Minibinder mutations against a bacterial peptidase M20 dimerisation domain-containing protein

Target sequence: MTVPINRERLAATFTELCEISSPSRKEGAIAAYLKKALAELGADSIHEDDSATRTGSESGNLIARFAGNQPDREGLFFSCHMDVVEPAMGVQVVRKGDIFTSKGETVLGGDDKTGIAAVLELLAMLNENNTPHPKIEVVITTCEEIGLLGAKNLDYKRLETPYGYALDSTGINHVVIGAPAANKIMIEVKGLAAHAGLCPEAGINALALAASALTNIRLGRLDDESTCNFGIIQGGMATNIVPEKITLKGEVRSHSKEKLSHYTEEIFATFQKTVNDWQGGPATGDHRPSVAISIVDDYPPLSLTEDAPVVKRIKKAAGDCGKDLRYIVAGGGSDANIFNGFGLPTAIIATGMSKVHTVDEQLDLSDLVSLTELLHALALT

Starting binder: MDDKNVLAENILKDGGEPVLRMRLREDDDGNLVIDADVRKGADAELAYEYLREMLKEMSERREARR

The two are predicted to dock like this:
Amino acid sequence: MTVPINRERLAATFTELCEISSPSRKEGAIAAYLKKALAELGADSIHEDDSATRTGSESGNLIARFAGNQPDREGLFFSCHMDVVEPAMGVQVVRKGDIFTSKGETVLGGDDKTGIAAVLELLAMLNENNTPHPKIEVVITTCEEIGLLGAKNLDYKRLETPYGYALDSTGINHVVIGAPAANKIMIEVKGLAAHAGLCPEAGINALALAASALTNIRLGRLDDESTCNFGIIQGGMATNIVPEKITLKGEVRSHSKEKLSHYTEEIFATFQKTVNDWQGGPATGDHRPSVAISIVDDYPPLSLTEDAPVVKRIKKAAGDCGKDLRYIVAGGGSDANIFNGFGLPTAIIATGMSKVHTVDEQLDLSDLVSLTELLHALALT
Amino acid sequence: MDDKNVLAENILKDGGEPVLRMRLREDDDGNLVIDADVRKGADAELAYEYLREMLKEMSERREARR
Repeated sequence: MTVPINRERLAATFTELCEISSPSRKEGAIAAYLKKALAELGADSIHEDDSATRTGSESGNLIARFAGNQPDREGLFFSCHMDVVEPAMGVQVVRKGDIFTSKGETVLGGDDKTGIAAVLELLAMLNENNTPHPKIEVVITTCEEIGLLGAKNLDYKRLETPYGYALDSTGINHVVIGAPAANKIMIEVKGLAAHAGLCPEAGINALALAASALTNIRLGRLDDESTCNFGIIQGGMATNIVPEKITLKGEVRSHSKEKLSHYTEEIFATFQKTVNDWQGGPATGDHRPSVAISIVDDYPPLSLTEDAPVVKRIKKAAGDCGKDLRYIVAGGGSDANIFNGFGLPTAIIATGMSKVHTVDEQLDLSDLVSLTELLHALALT
Repeated sequence: MDDKNVLAENILKDGGEPVLRMRLREDDDGNLVIDADVRKGADAELAYEYLREMLKEMSERREARR
């Protein structure tokens, strides 16, 4: 069952959204536009949560509810994020046929204005045709691109629908049903400064300790579903001073919660052993090295079975509108990971955006039309 | 070590001196965080048990937010 999409309205909506600058933490203007747009589309409520007090954004997350007129049918939510990676100020959209790009040195904002445009068009179609539908909630987060901060602070008590779809994957014709969890790990190795040429034996070399620990850490691919990386190292003051502090920043990712904990425990044990094995001479006296370790619960895994209602619904909708979708596992974290961790099953739909996070970002209008067709079928399934 | 929003804490001593301090807390962004200060002399098996317990509690608190 296909419904004609108003291609030119959809194109105009996408262009308008992209040209409202919304880098992370500067979402005020786009949030004001969205509140007005959602109200004009007949939202029964529009709630801005208090997440800005933690994220530092100009806006909280937006939660809009469209009650519909089919209370016997299962509701759903759609989610997008309103922030755009920099460079994102003063975007000028260029359209050549069906292809959108940006002029100059900005991203287009297809990530995630594509998802927002498709949801607004869906709601416009339902409203103007007086189409019967179940409850639909729209969740538009802030600060997704800087650590999923909007979703981490979202007022989940306001959501009434049992599951939903994040419109935030590159490419076409797929649904992400699996993604890894992650821990961020920050380590500070502490020694004792001393003049390297006069009395190095009075110091405790933090660089030497950090190096020793790192040679005993497994890095890169740990197994078929787990990775570890320490990508940042900082420290030292001068060549003639025994370094008293080295900072390391890294991450562990795994599709398995159990393995994530296990590999995190291994890192801790390695740094503890390094400190415990340190041997000082008489010149260090009572001084001892130490390590400060922070383990941040960054995001939980996304792991949906094919029998989950969220997956069954989109499989039926895709069939009803003649679309072949692939159900895949991705390697990165997103707002959907956070939603799933709060007990809201959420799958991720590919939107057609490509070359994201670069000035070469682009979108094909035909892909945005296809997404909107899928969302229409999904809302009515 | 950050003293804000501490949810749990464990300390090991050796000869009366702290050699491990471990905390579960919430950071300014709302993330759950385990901080550990580790010095020479901490019993390895107890330190490992404390971490395992805090990782479990961290996971349970995240799920309780539902």

The site centres on a target strand and the helix beside it. The binder's third strand pairs with the backbone of target Val291, Ile293, Ile295 and Asp297. The following loop reaches target Asn276, and the binder's helix lies across target Glu265 and Phe268.

All structures and binding effects here are predictions, not measurements, and may be mistaken. Each mutant is built on and compared with the template, the best design so far. The binder has 66 residues, so higher numbers always belong to the target.

1. Lys40Pro replaces a loop lysine that touches Val275, Asn276 and Arg288 and hydrogen-bonds to the backbone of Asn276 and Trp278. Predicted affinity falls sharply, and the starting design remains the template. Proline keeps only the Arg288 contact, while binder Gly41 and Ala42 lose their backbone hydrogen bonds to the target, suggesting a displaced loop in this mutant.

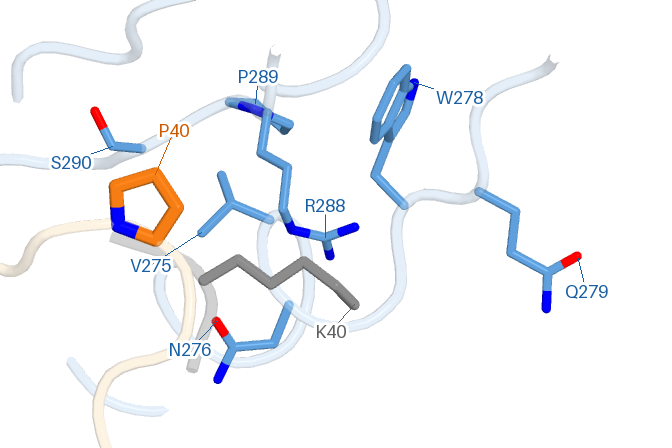
Lys40Pro near target Val275, Asn276 and Arg288, with the old side chain gray, the new one orange and target residues blue. Throughout, dashed lines are the polar contacts of just the one model drawn; some don't hold up in repeat predictions, and the text doesn't count them.

2. Asp37Asn neutralises a third-strand residue that only grazes Lys190, Val291 and Ala292. The ranking hardly moves, and the template stays. Asparagine rests against Ala292 and binder Ala36 gains contact with Phe268, apparently to little effect.

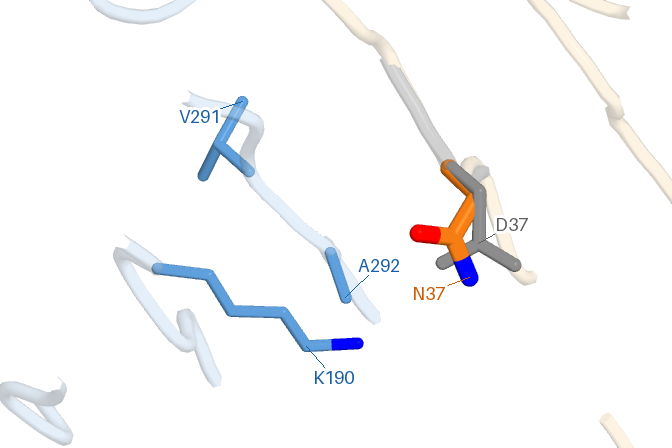
Asp37Asn beside target Lys190, Val291 and Ala292.

3. Asp35His changes the third-strand residue that hydrogen-bonds to Ser294. Predicted affinity holds steady, and the mutation is not kept. Histidine makes the same bond, which may be why either polar side chain serves.

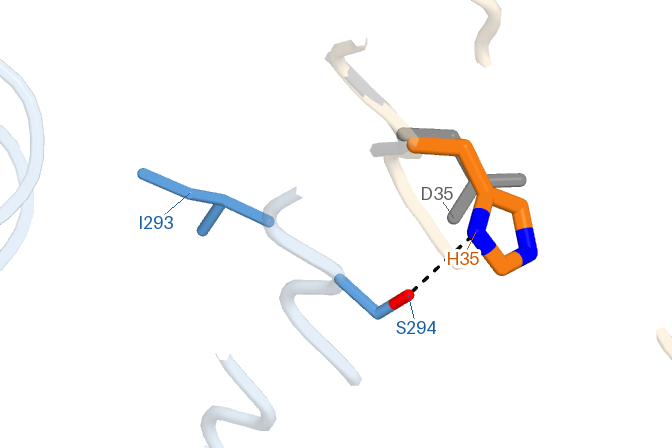
Asp35His beside target Ile293 and Ser294.

4. Ala42Ser adds a hydroxyl to a loop residue whose backbone bonds to Gln272 and Asn276. The mutant ranks level with the template and is set aside. Serine still bonds to Asn276 but trades the backbone bond to Gln272 for a side-chain one, probably an even exchange.

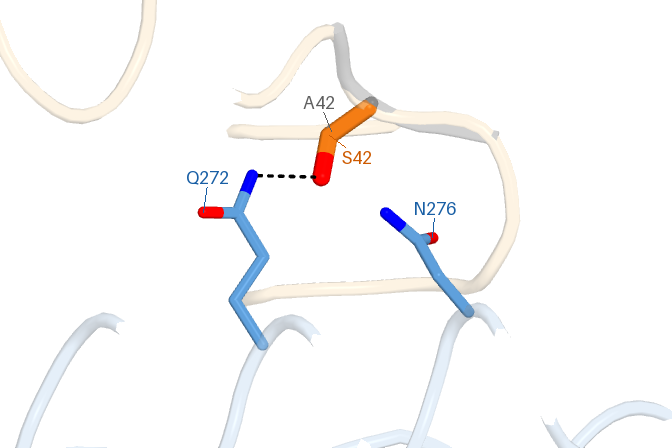
Ala42Ser with target Gln272 and Asn276.

5. Asp14Lys + Lys40Pro reverses a first-strand charge that has no lasting target contact, and again replaces the lysine lying against Val275, Asn276 and Arg288. The pair ranks better and becomes the template. Pro40 now meets Val275, Arg288 and Pro289, and the neighbouring loop hydrogen bonds survive. Since proline alone gives a large predicted loss, Asp14Lys appears to make the difference. Lys14 stays off the target, so the contacts do not explain how.

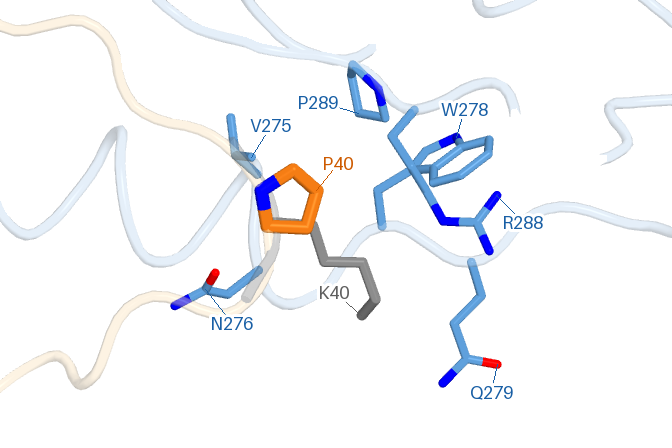
Lys40Pro among target Val275, Arg288 and Pro289.

6. Arg25Lys + Arg52Met alters a second-strand arginine outside the interface and a helix arginine salt-bridged to Glu265. A large predicted loss follows, and both mutations are dropped. Methionine touches Glu265 but cannot pair with its charge, and binder Pro40 and Gly41 also lose contacts. The missing bridge is a likely cause, although Lys25, still off the target, may contribute.

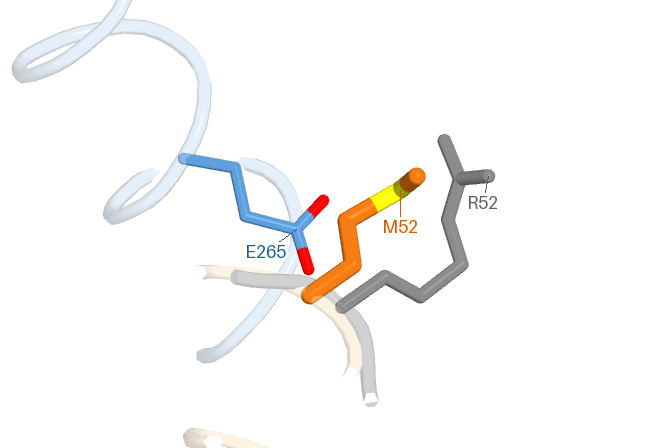
Arg52Met opposite target Glu265.

7. Ala36Val enlarges a third-strand residue whose backbone pairs with Ile293. This ranks worse, so alanine stays. Valine keeps the pairing and reaches Phe268 and Ile293, but binder Met22 loses Phe268, and Pro40 loses Val275 and Pro289. The branched side chain may crowd a space that is already filled.

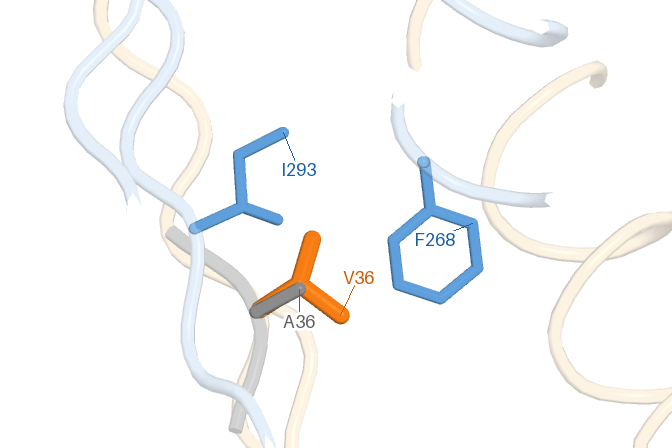
Ala36Val next to target Phe268 and Ile293.

8. Ala42Val + Ala47Gly changes the loop alanine bonded to Gln272 and Asn276 and a helix alanine resting on Phe268. Predicted affinity falls, and neither is retained. Val42 touches Gln272 without the backbone bond to it, while Gly47 scarcely reaches Phe268. Either change could be responsible, as could glycine's tendency to destabilise helices.

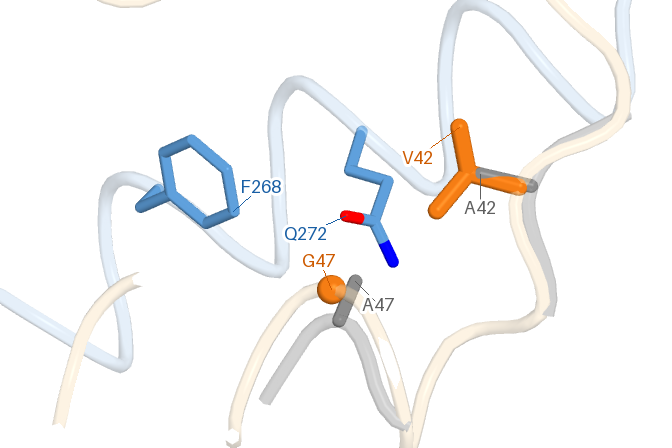
Ala42Val + Ala47Gly with target Phe268 and Gln272.

9. Met22Ile + Val38Ile changes two strand residues that contact Phe268; Val38 also touches Gln272 and pairs with the Val291 backbone. There is no clear predicted gain or loss, and the template stands. Ile22 leaves the target, whereas Ile38 adds side-chain contacts with Val291 and Ile293, and binder Leu20 and Ala36 meet Phe268. These shifts may cancel.

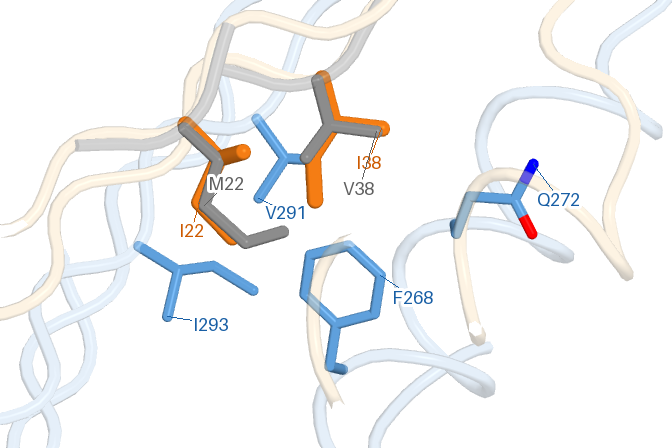
Met22Ile + Val38Ile around target Phe268, Val291 and Ile293.

10. Val38Trp puts a bulky aromatic group in place of the same valine against Phe268 and Gln272. The mutant ranks far worse and is discarded. Tryptophan contacts more of the target, including Phe271, but binder Ala42 loses its backbone bond to Gln272. Since isoleucine is tolerated, the ring probably exceeds the room available.

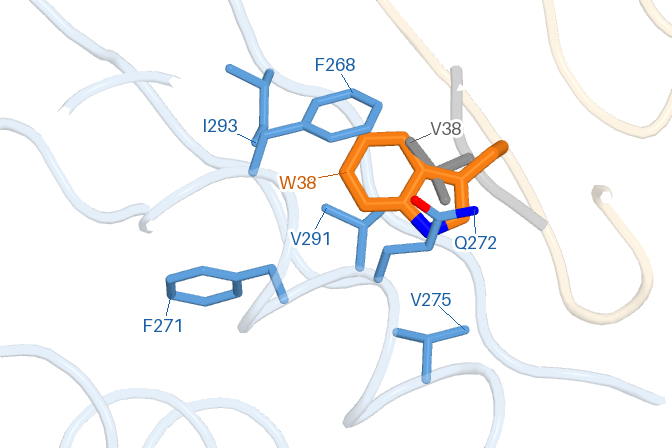
Val38Trp among target Phe268, Phe271 and Gln272.

11. Arg25Val + Leu32Phe replaces the non-contacting second-strand arginine and a third-strand leucine whose backbone pairs with Asp297. The result is a predicted loss, leaving the template as it is. The pairing persists and binder Arg62 moves away from the like charge of Lys257, so the contacts offer no explanation. An effect on the binder's own fold is possible.

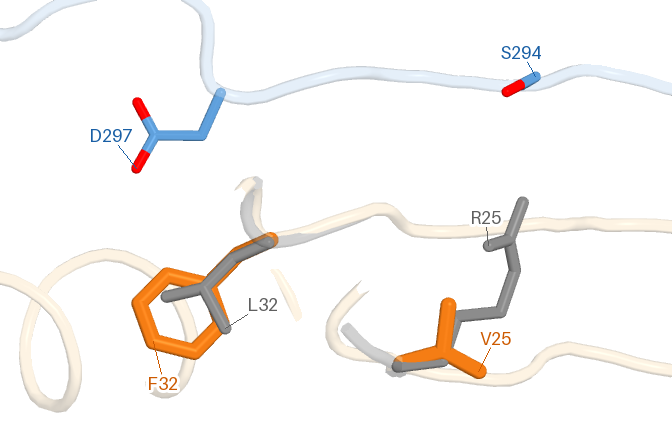
Arg25Val + Leu32Phe with target Ser294 and Asp297.

12. Tyr48Arg replaces a helix tyrosine that hydrogen-bonds to Glu265 and lies against it and Ala269. Predicted affinity rises, and this mutant becomes the template. Arg48 joins binder Arg52 in salt-bridging Glu265, while binder Leu51 gains contact with Ile295. A positive partner probably suits this carboxylate better than a neutral hydroxyl does.

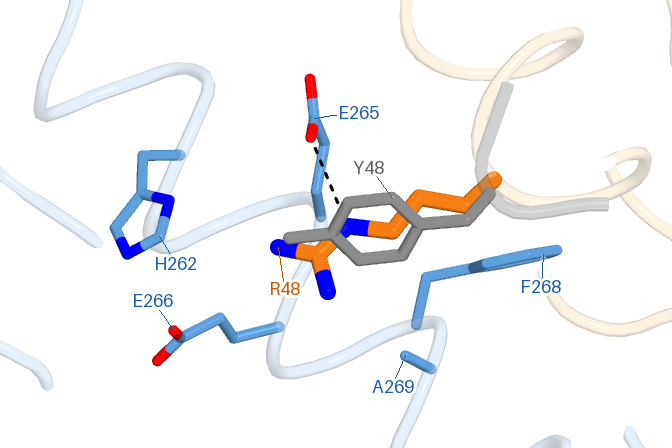
Tyr48Arg near target Glu265, Glu266 and Ala269.

13. Arg66Gln changes the binder's last residue, which touches Phe342 and Gly343 and bonds to the Phe342 backbone. Predicted affinity is essentially unchanged, so arginine stays. Glutamine bonds to the Gly341 backbone and still touches Phe342, suggesting that a neutral donor suffices.

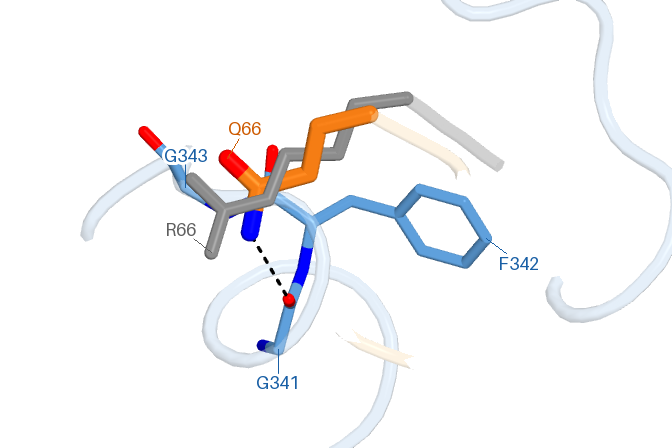
Arg66Gln beside target Gly341, Phe342 and Gly343.

14. Glu26Tyr replaces a second-strand glutamate salt-bridged to target Arg54. It ranks about the same and is not carried forward. Tyrosine makes no stable target contact, so the bridge seems to contribute little.

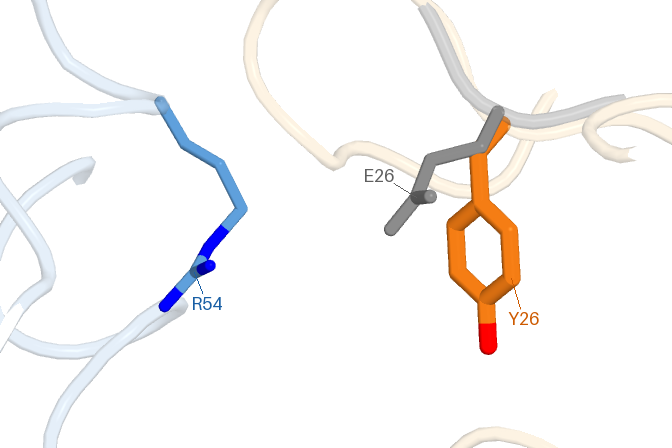
Glu26Tyr with target Arg54.

15. Ala47Ser adds a hydroxyl to the helix alanine on Phe268. The prediction is much the same, and alanine is retained. Serine keeps that contact and bonds to Gln272, but binder Ala42 loses its own bond to Gln272, perhaps offsetting the new one.

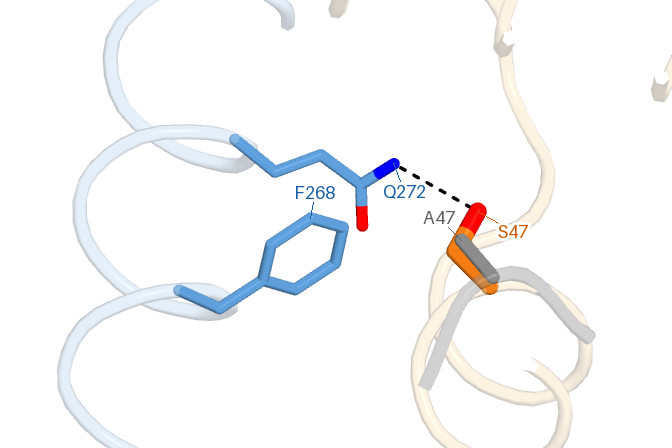
Ala47Ser beside target Phe268 and Gln272.

The best design overall is mutant 12, which carries Asp14Lys + Lys40Pro + Tyr48Arg. It ranks better than the starting binder, and its interface is predicted with confidence.

Final binder: MDDKNVLAENILKKGGEPVLRMRLREDDDGNLVIDADVRPGADAELAREYLREMLKEMSERREARR

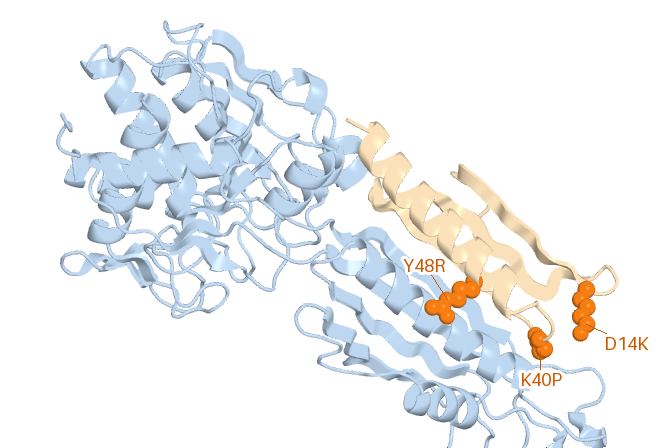
The final complex, with the target pale blue, the binder pale orange and side chains that differ from the start as orange spheres.

For this target, the predictions favor a binder that pairs with the target strand through positions 32, 34, 36 and 38 and presents arginines at 48 and 52 to Glu265. Around Phe268 they favor modest nonpolar side chains: alanine at 36, valine or possibly isoleucine at 38, and alanine at 47, where serine is also tolerated. The preferred loop keeps its hydrogen bonds to Gln272 and Asn276, with Pro40 favored only alongside Lys14. Positions 26, 35, 37 and 66 each accept the substitution tried.

The clearest things to avoid are extra bulk at 36 and tryptophan at 38, which rank worse despite new contacts. Methionine at 52, valine at 42, glycine at 47, phenylalanine at 32 and replacement of binder Arg25 are also suspect, though each appears only in a double mutant.